# Fitting a minibinder to a META domain protein

The surface this binder covered was a mostly nonpolar stretch of a META domain-containing protein from Hydrogenophaga. A short helix and the loop after it supplied leucines, prolines and an alanine, while another helix added valines and a leucine. Charged side chains lay around this patch. The binder was a 65-residue minibinder that reached it with two helices and nearby loops.

Target sequence: MKTLSVVLGLSAVLAGCGHQPQSLPTLASLQALPGTQWVPADPALALLPLGQRPELQFVSPTQVIGHSGCNRFAGALHLGGGGLQMGPLAGTRRACTDELMVVESRVLRALDATRGGRLEPGQLVLLDARGAELMRWVQRH

Starting binder: NHEQFKPLRDSPKEALEKRLKFVENMIKFIEKEPEDDEELIPKDKRLFILRAEREFLIEQLKKMQ

A model of the two together, with the target as the first chain:
């Protein structure tokens, strides 16, 4: 996303103390995930129409819900020891366009493979068991 | 670690080619949708952003010939 990384002219604003930062603060730990809502960092996913945009919501310490781009889903959430695991995921089984079925497959496979997370300013990076990046999410207000 | 003994994964060029195809498919999908709605970012601006990534990927692939 090199062209999408163009810095807004807000840098001088932060020096003034009174303007909102470009992203939300870094969460203190994965234990702070309950009550938060997330959308994909990937512009190819984030710029889909609202009804077809993947979403991830940590509704409680034990439950996650969301939208895959095609179907809604829910599953167990397991937090502990720096770990993050979601699933098994269950959801509706509507058929969507081929493009949205690819989006759904990418999202659900990334969630299913998640074993950890790295927290960055306004972002959650889902990690597999080897610590490799699966998918990035941006916190929604 | 079972994956350490598998054949090599996608080369950097193959990864960019797969990304380009995915981005092109998403552009085509968005182009076909009616303008709507409650979106904070209009359709033409969303397409501009994705088309800029497409151009970047094309340029990167040219460098890898």
């Amino acid at each position: 996303m090199k062209t999408l990384s163009v810095v807004l002219g807000l840098s001088a604003v932060l020096a003034g103390c009174g303007h909102q930062p470009q992203s939300l603060p870094t969460l203190a730990s994965l234990q702070a995930l309950p009550g938060t809502q997330w959308v994909p960092a990937d512009p190819a996913l984030a710029l889909l129409p609202l009804g077809q945009r993947p979403e991830l919501q940590f509704v409680s310490p034990t439950q996650v819900i969301g939208h895959s781009g095609c179907n809604r889903f829910a599953g167990a959430l397991h937090l502990g020891g720096g770990g993050l695991q979601m699933g098994p995921l269950a959801g509706t089984r509507r058929a969507c366009t081929d493009e949205l079925m690819v989006v759904e497959s990418r999202v659900l496979r990334a969630l299913d493979a998640t074993r950890g997370g790295r927290l960055e300013p306004g972002q959650l990076v889902l990690l597999d068991a080897r610590g490799a990046e699966l998918m990035r999410w941006v916190q929604r207000h | 670690n079972h994956e350490q003994f598998k054949p090599l994964r996608d080369s950097p060029k193959e990864a960019l080619e797969k990304r380009l195809k995915f981005v092109e498919n998403m552009i085509k999908f968005i182009e076909k949708e009616p303008e709507d709605d409650e979106e904070l970012i209009p359709k033409d601006k969303r397409l501009f952003i994705l088309r800029a990534e497409r151009e970047f990927l094309i340029e990167q692939l040219k460098k890898m010939q």

All structures and binding effects here were computed, and none was measured. Each round introduced one or two mutations into the parent sequence, meaning the best design up to that point.

## Around the target's Leu47 and Glu99

Grafting I49Y onto the starting binder greatly loosened its predicted grip on the target. The binder's Ile49, in helix 2, had rested against the target's Leu47, and with tyrosine there the model found no reliable binding arrangement. A large ring with a polar tip may have been a poor fit for a spot suited to a branched hydrocarbon. The parent sequence stayed.

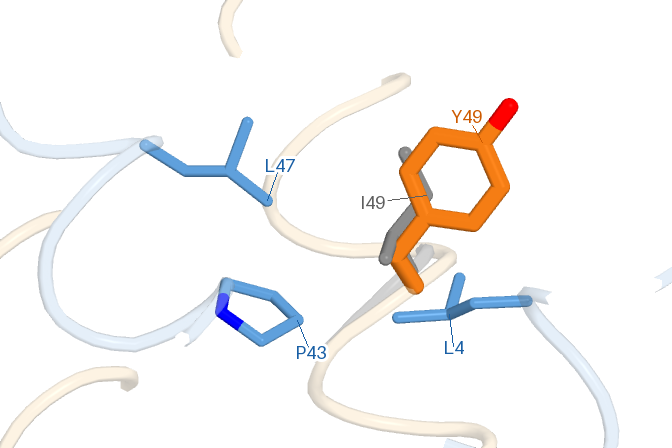
I49Y beside the target's Leu4, Pro43 and Leu47, with the old side chain in gray, the new one in orange and target residues in blue. Each close-up shows one of several predicted models, with close polar atoms joined by dashes; only those that persist from model to model count as bonds in the text.

As for N25S, the binder ended up binding better in the prediction, and the mutation was kept. Asn25 in helix 1 had only grazed the target's Glu99, as did the serine, while the binder's Phe22 lost touch with the target's Val103. A smaller side chain may have sat more comfortably there, but the contacts did not explain the gain.

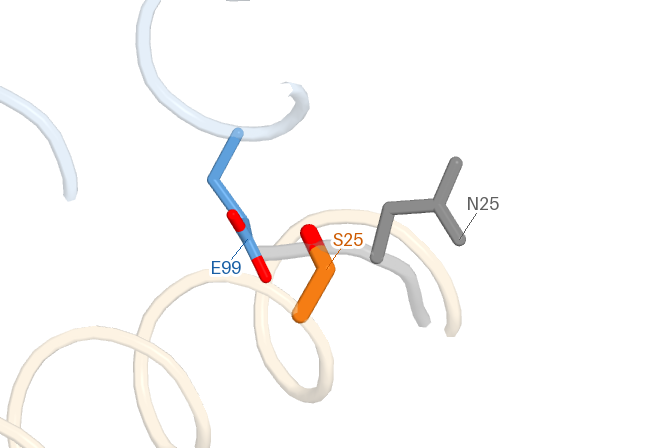
N25S next to the target's Glu99.

S11A, applied to this new parent sequence, yielded a looser predicted binder and was dropped. Neither serine nor alanine at this loop position made lasting contact with the target. Serine's hydroxyl might have helped shape the binder's own loop, though that is a guess.

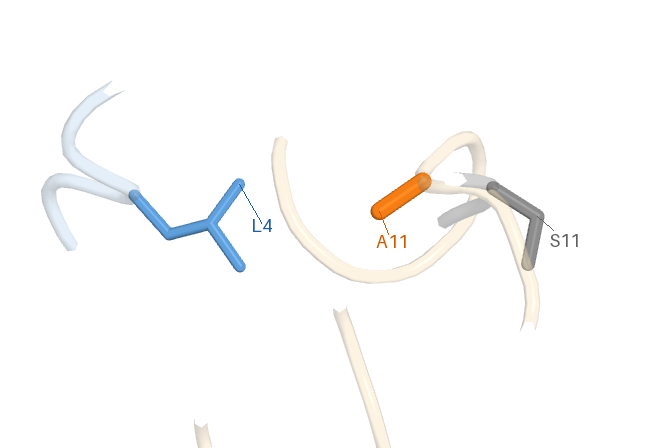
S11A with the target's Leu4.

## Helix 1 across the target's Leu48 and Pro49

In round four, the mutant with F29V and I41D looked like an improvement in the model and became the parent sequence. The binder's Phe29 had spread across the target's Leu48, Pro49, Gln52, Thr97, Glu99 and Leu100, whereas valine touched only Leu48, Glu99 and Leu100. In the binder's loop, Ile41 had brushed the target's Leu47, and aspartate made no lasting contact.

The binder also shifted. Its Phe22 regained the target's Val103, Ser25 settled against Glu99 and Met26 reached Leu48, although its Glu39 lost a salt bridge to Arg53. The smaller valine may have let helix 1 seat better, but neither mutation was tested alone.

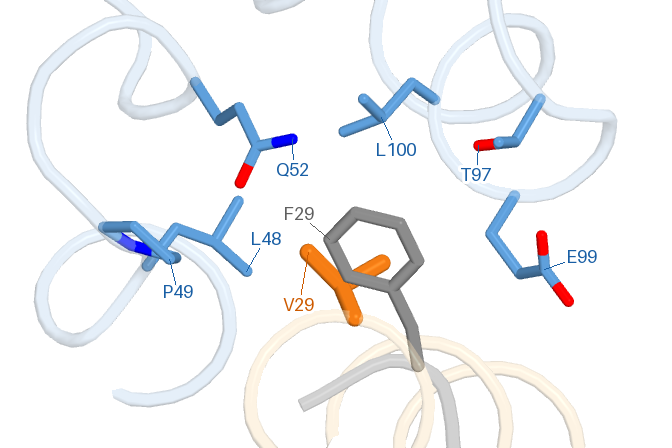
F29V among the target's Leu48, Pro49, Gln52, Thr97, Glu99 and Leu100.

Together, K28A and V29D made the binder, by prediction, far looser than the parent sequence, and both were discarded. The binder's Lys28 had skimmed the target's Glu99, a contact alanine lacked. The binder adopted a different orientation, with Asp29 against the target's Pro49 instead of Leu48, Glu99 and Leu100. A carboxylate between leucines and near another acid was a plausible culprit, though losing the lysine could have contributed.

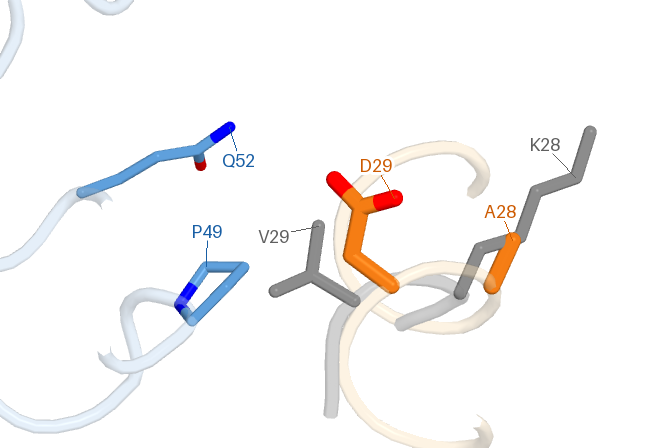
V29D and K28A, with the target's Pro49 and Gln52.

Grafting S25G and V29F onto the parent sequence sharply weakened its modelled grip, so neither was kept. Ser25 had leaned on the target's Glu99 and Val29 on its Leu48, Glu99 and Leu100, but the mutant had no trustworthy placement. Phenylalanine had been accommodated in earlier designs, so its bulk was hardly the whole story. Glycine, which tends to destabilize helices, may have shared the blame.

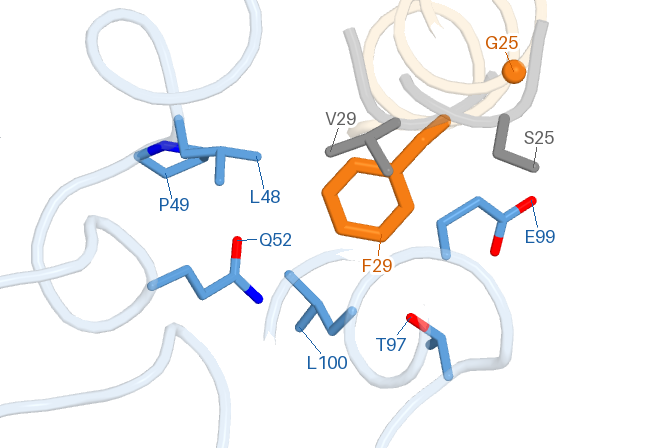
V29F and S25G near the target's Leu48, Pro49, Glu99 and Leu100.

As for E33M with I49A, predicted binding ended up much worse, and the pair was set aside. The binder's Glu33, in a loop, had touched the target's Pro49, and its Ile49 had covered Leu47. The model could not place the mutant with confidence. Alanine would leave much of that leucine uncovered, but the methionine's effect could not be separated out.

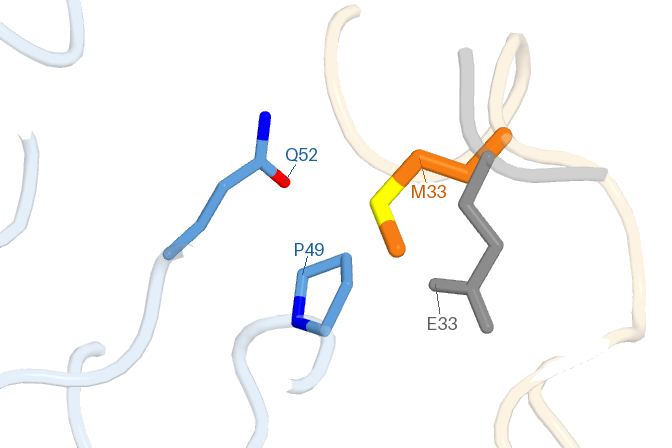
E33M beside the target's Pro49 and Gln52.

## The binder's flanks and the contact with the target's Leu100

K45E yielded a far looser binder in the calculation and went no further. Neither residue at this helix 2 position held on to the target. Elsewhere, however, the binder's Phe22 came away from the target's Val102, Ile30 from Leu48, and Glu39 from Leu50. The charge reversal might have disturbed the binder's own structure, since lysine sat among several acidic residues in the sequence.

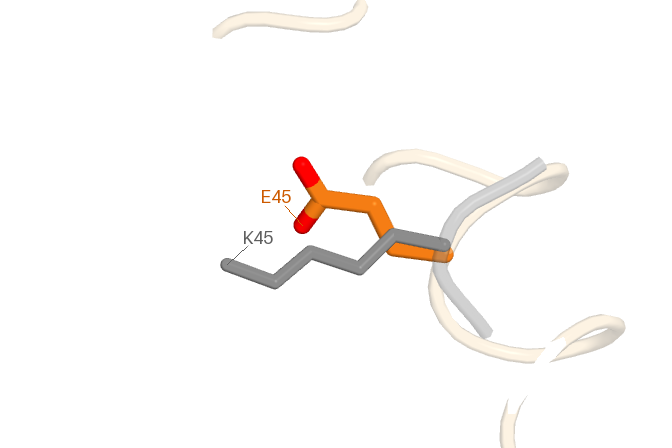
K45E, with no target residue close enough to draw.

The mutant with A15E and F48E looked like a step forward in the prediction, and both mutations joined the parent sequence. Position 15 in helix 1 and position 48 in helix 2 had no steady target contacts before or after, leaving the gain unexplained. Glutamate generally suits exposed helical positions, so the benefit may have been internal to the binder.

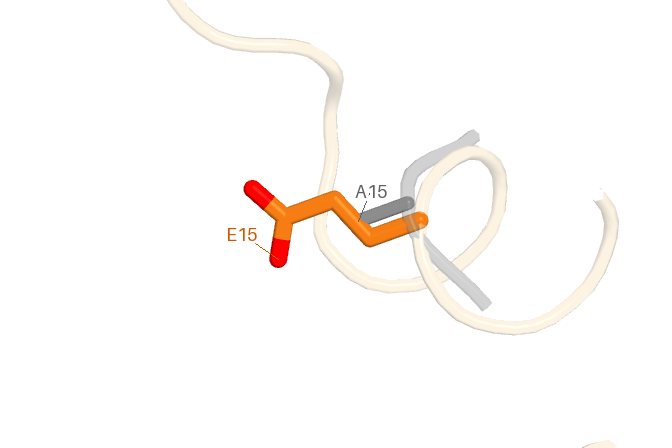
A15E, with no target residue within drawing range.

V29T likely made the binder much looser than the parent sequence, according to the model, and valine stayed. Val29 had nestled against the target's Leu48, Glu99 and Leu100, while the threonine mutant had no dependable docked position. Threonine has nearly valine's shape, with a hydroxyl replacing a methyl, so this round suggested that the site needed nonpolar character.

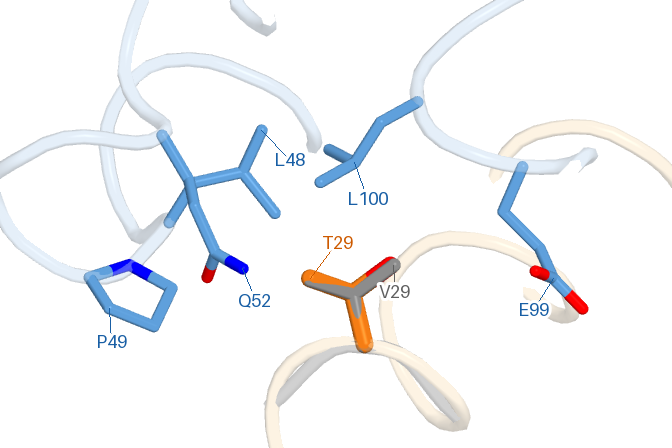
V29T among the target's Leu48, Pro49, Gln52, Glu99 and Leu100.

## The patch around the target's Ala44 and Leu45

Grafting F22Y and E33A onto the parent sequence loosened its computed grip, and the pair was not retained. Phe22 in helix 1 had lain against the target's Ala44, Leu45, Val102, Val103 and Arg106. Tyrosine added a hydrogen bond to Arg106 but left both valines. Ala33 still touched the target's Pro49, as glutamate had. The binder's Glu39 recovered its salt bridge to Arg53, but its Arg46 also approached that like charge, and its Leu40 lost Pro49 and Leu50. The new polar bonds apparently did not repay the lost nonpolar packing.

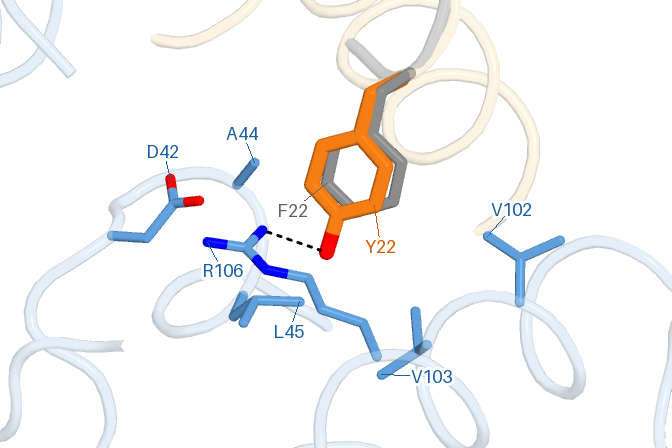
F22Y with the target's Asp42, Ala44, Leu45, Val102, Val103 and Arg106.

As for F22Y paired with K28L, the binder was predicted to bind far worse, and this pair was also dropped. No credible complex emerged to replace Phe22's broad packing or Lys28's light touch on the target's Glu99. Tyrosine had now featured in two setbacks, though never alone, and removing a positive charge near Glu99 may have deepened this one.

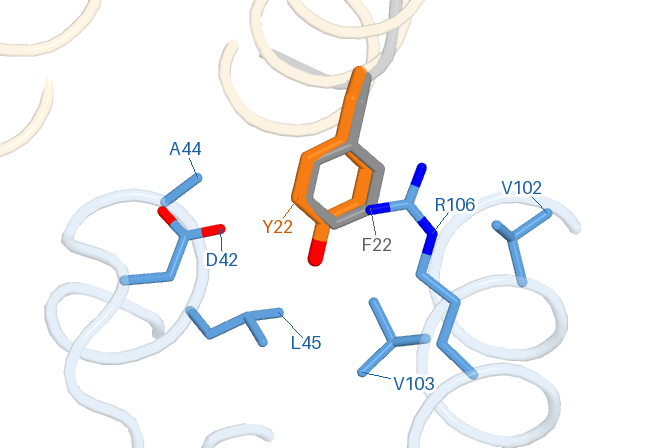
F22Y near the target's Ala44, Leu45, Val102, Val103 and Arg106.

I30E and I49V, applied together, yielded a much weaker predicted binder, leaving the parent sequence in place. Ile30 in helix 1 had contacted the target's Leu47 and Leu48, and Ile49 had met Leu47 from helix 2. The mutant's placement was uncertain. Adding a charge while trimming a hydrocarbon probably spoiled the greasy cradle around Leu47.

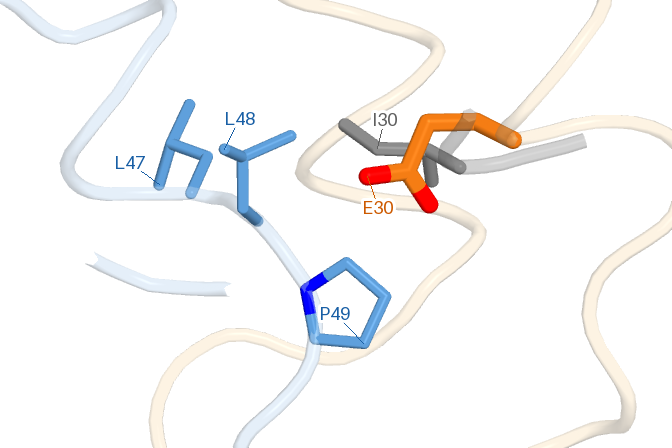
I30E beside the target's Leu47, Leu48 and Pro49.

The mutant with L8Y and F22N looked like a large step backward in the model and was abandoned. The binder's Leu8, in a loop, had no regular target contact, whereas Phe22 had bridged both target helices. No convincing bound structure resulted. Small, polar asparagine seemed unlikely to replace that ring, although Tyr8 could also have mattered.

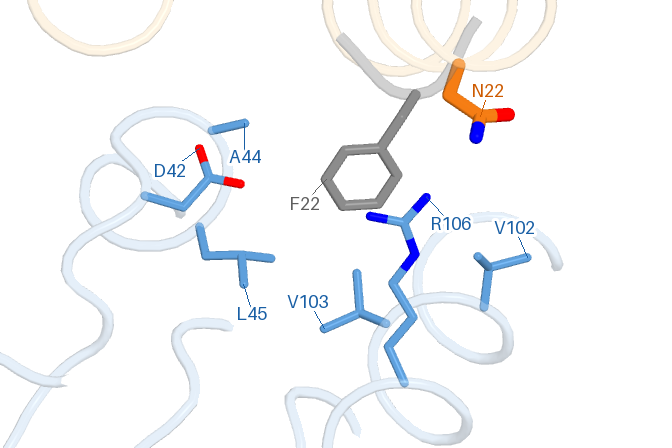
F22N with the target's Asp42, Ala44, Leu45, Val102, Val103 and Arg106.

## The loops and the charged rim

E38P likely made the binder tighter than the parent sequence, the model indicated, and it was carried forward. Neither glutamate nor proline steadily touched the target, but the binder's neighboring Asp37 gained contact with the target's Leu50. Proline restricts the backbone and may have held the loop between the helices in a useful shape.

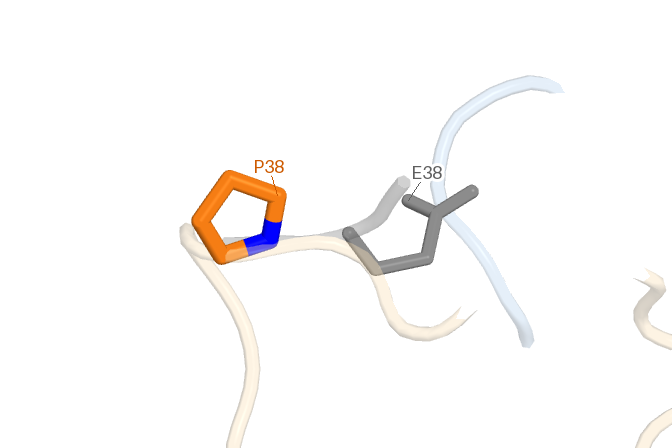
E38P, with no target residue near enough to show.

Grafting E3V onto that parent sequence left its predicted grip about the same, and glutamate was retained. Glu3, near the binder's N-terminus, had rested on the target's Arg130 and formed a salt bridge with it, while valine made no lasting contact. That ion pair apparently contributed little, as is common where water competes for charges.

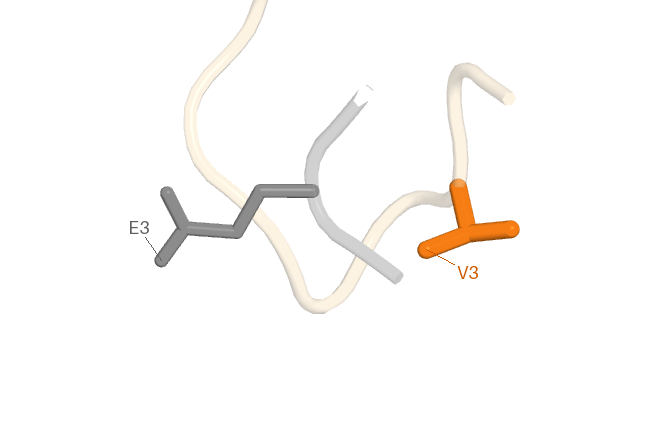
E3V, with no target residue close enough to draw.

As for R19L with I30F, modelled binding ended up far worse, and neither was adopted. Arg19 in helix 1 had formed a salt bridge with the target's Asp42, and Ile30 had fitted against its Leu47 and Leu48. The mutant could not be docked reliably. Leucine cannot make that ion pair and phenylalanine may have crowded the leucines, so either could have been responsible.

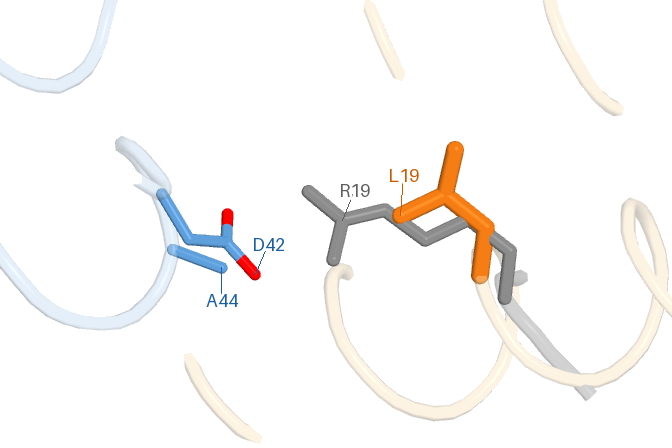
R19L near the target's Asp42 and Ala44.

## What this surface wanted

The best design carried A15E, N25S, F29V, E38P, I41D and F48E. It was predicted to bind far better than the starting binder, with a confidently modelled interface.

Final binder: NHEQFKPLRDSPKEELEKRLKFVESMIKVIEKEPEDDPELDPKDKRLEILRAEREFLIEQLKKMQ

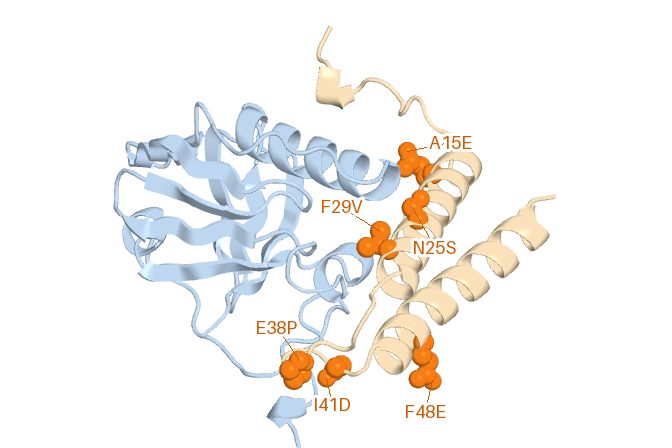
The final complex, with the target in pale blue, the binder in pale orange and side chains that differ from the start as orange spheres.

The predictions favored a nonpolar center. On helix 1, that meant Phe22 spanning the target's Ala44, Leu45, Val102 and Val103, Met26 beside it, and compact Val29 against Leu48 and Leu100, with a small serine at position 25 facing Glu99. The target's Leu47 was held by the binder's Ile30, Ile49 and Leu50, plus Arg46, which hydrogen-bonded to its backbone. Met26, Arg46 and Leu50 were never varied, so only their contacts spoke for them.

At the rim, the predictions favored proline at binder position 38, in the loop that covered the target's Pro49 and Leu50. Arg19 opposite the target's Asp42 seemed prudent to keep, while the salt bridge to Arg130 looked dispensable.

The clearest things to avoid were a polar residue at binder position 29 and tyrosine at 49. Replacing Phe22 or Ile30, or shrinking Ile49, also fared poorly, though always alongside another mutation. Finally, the predictions favored keeping Ser11 and Lys45, a reminder that residues without steady target contacts could still matter.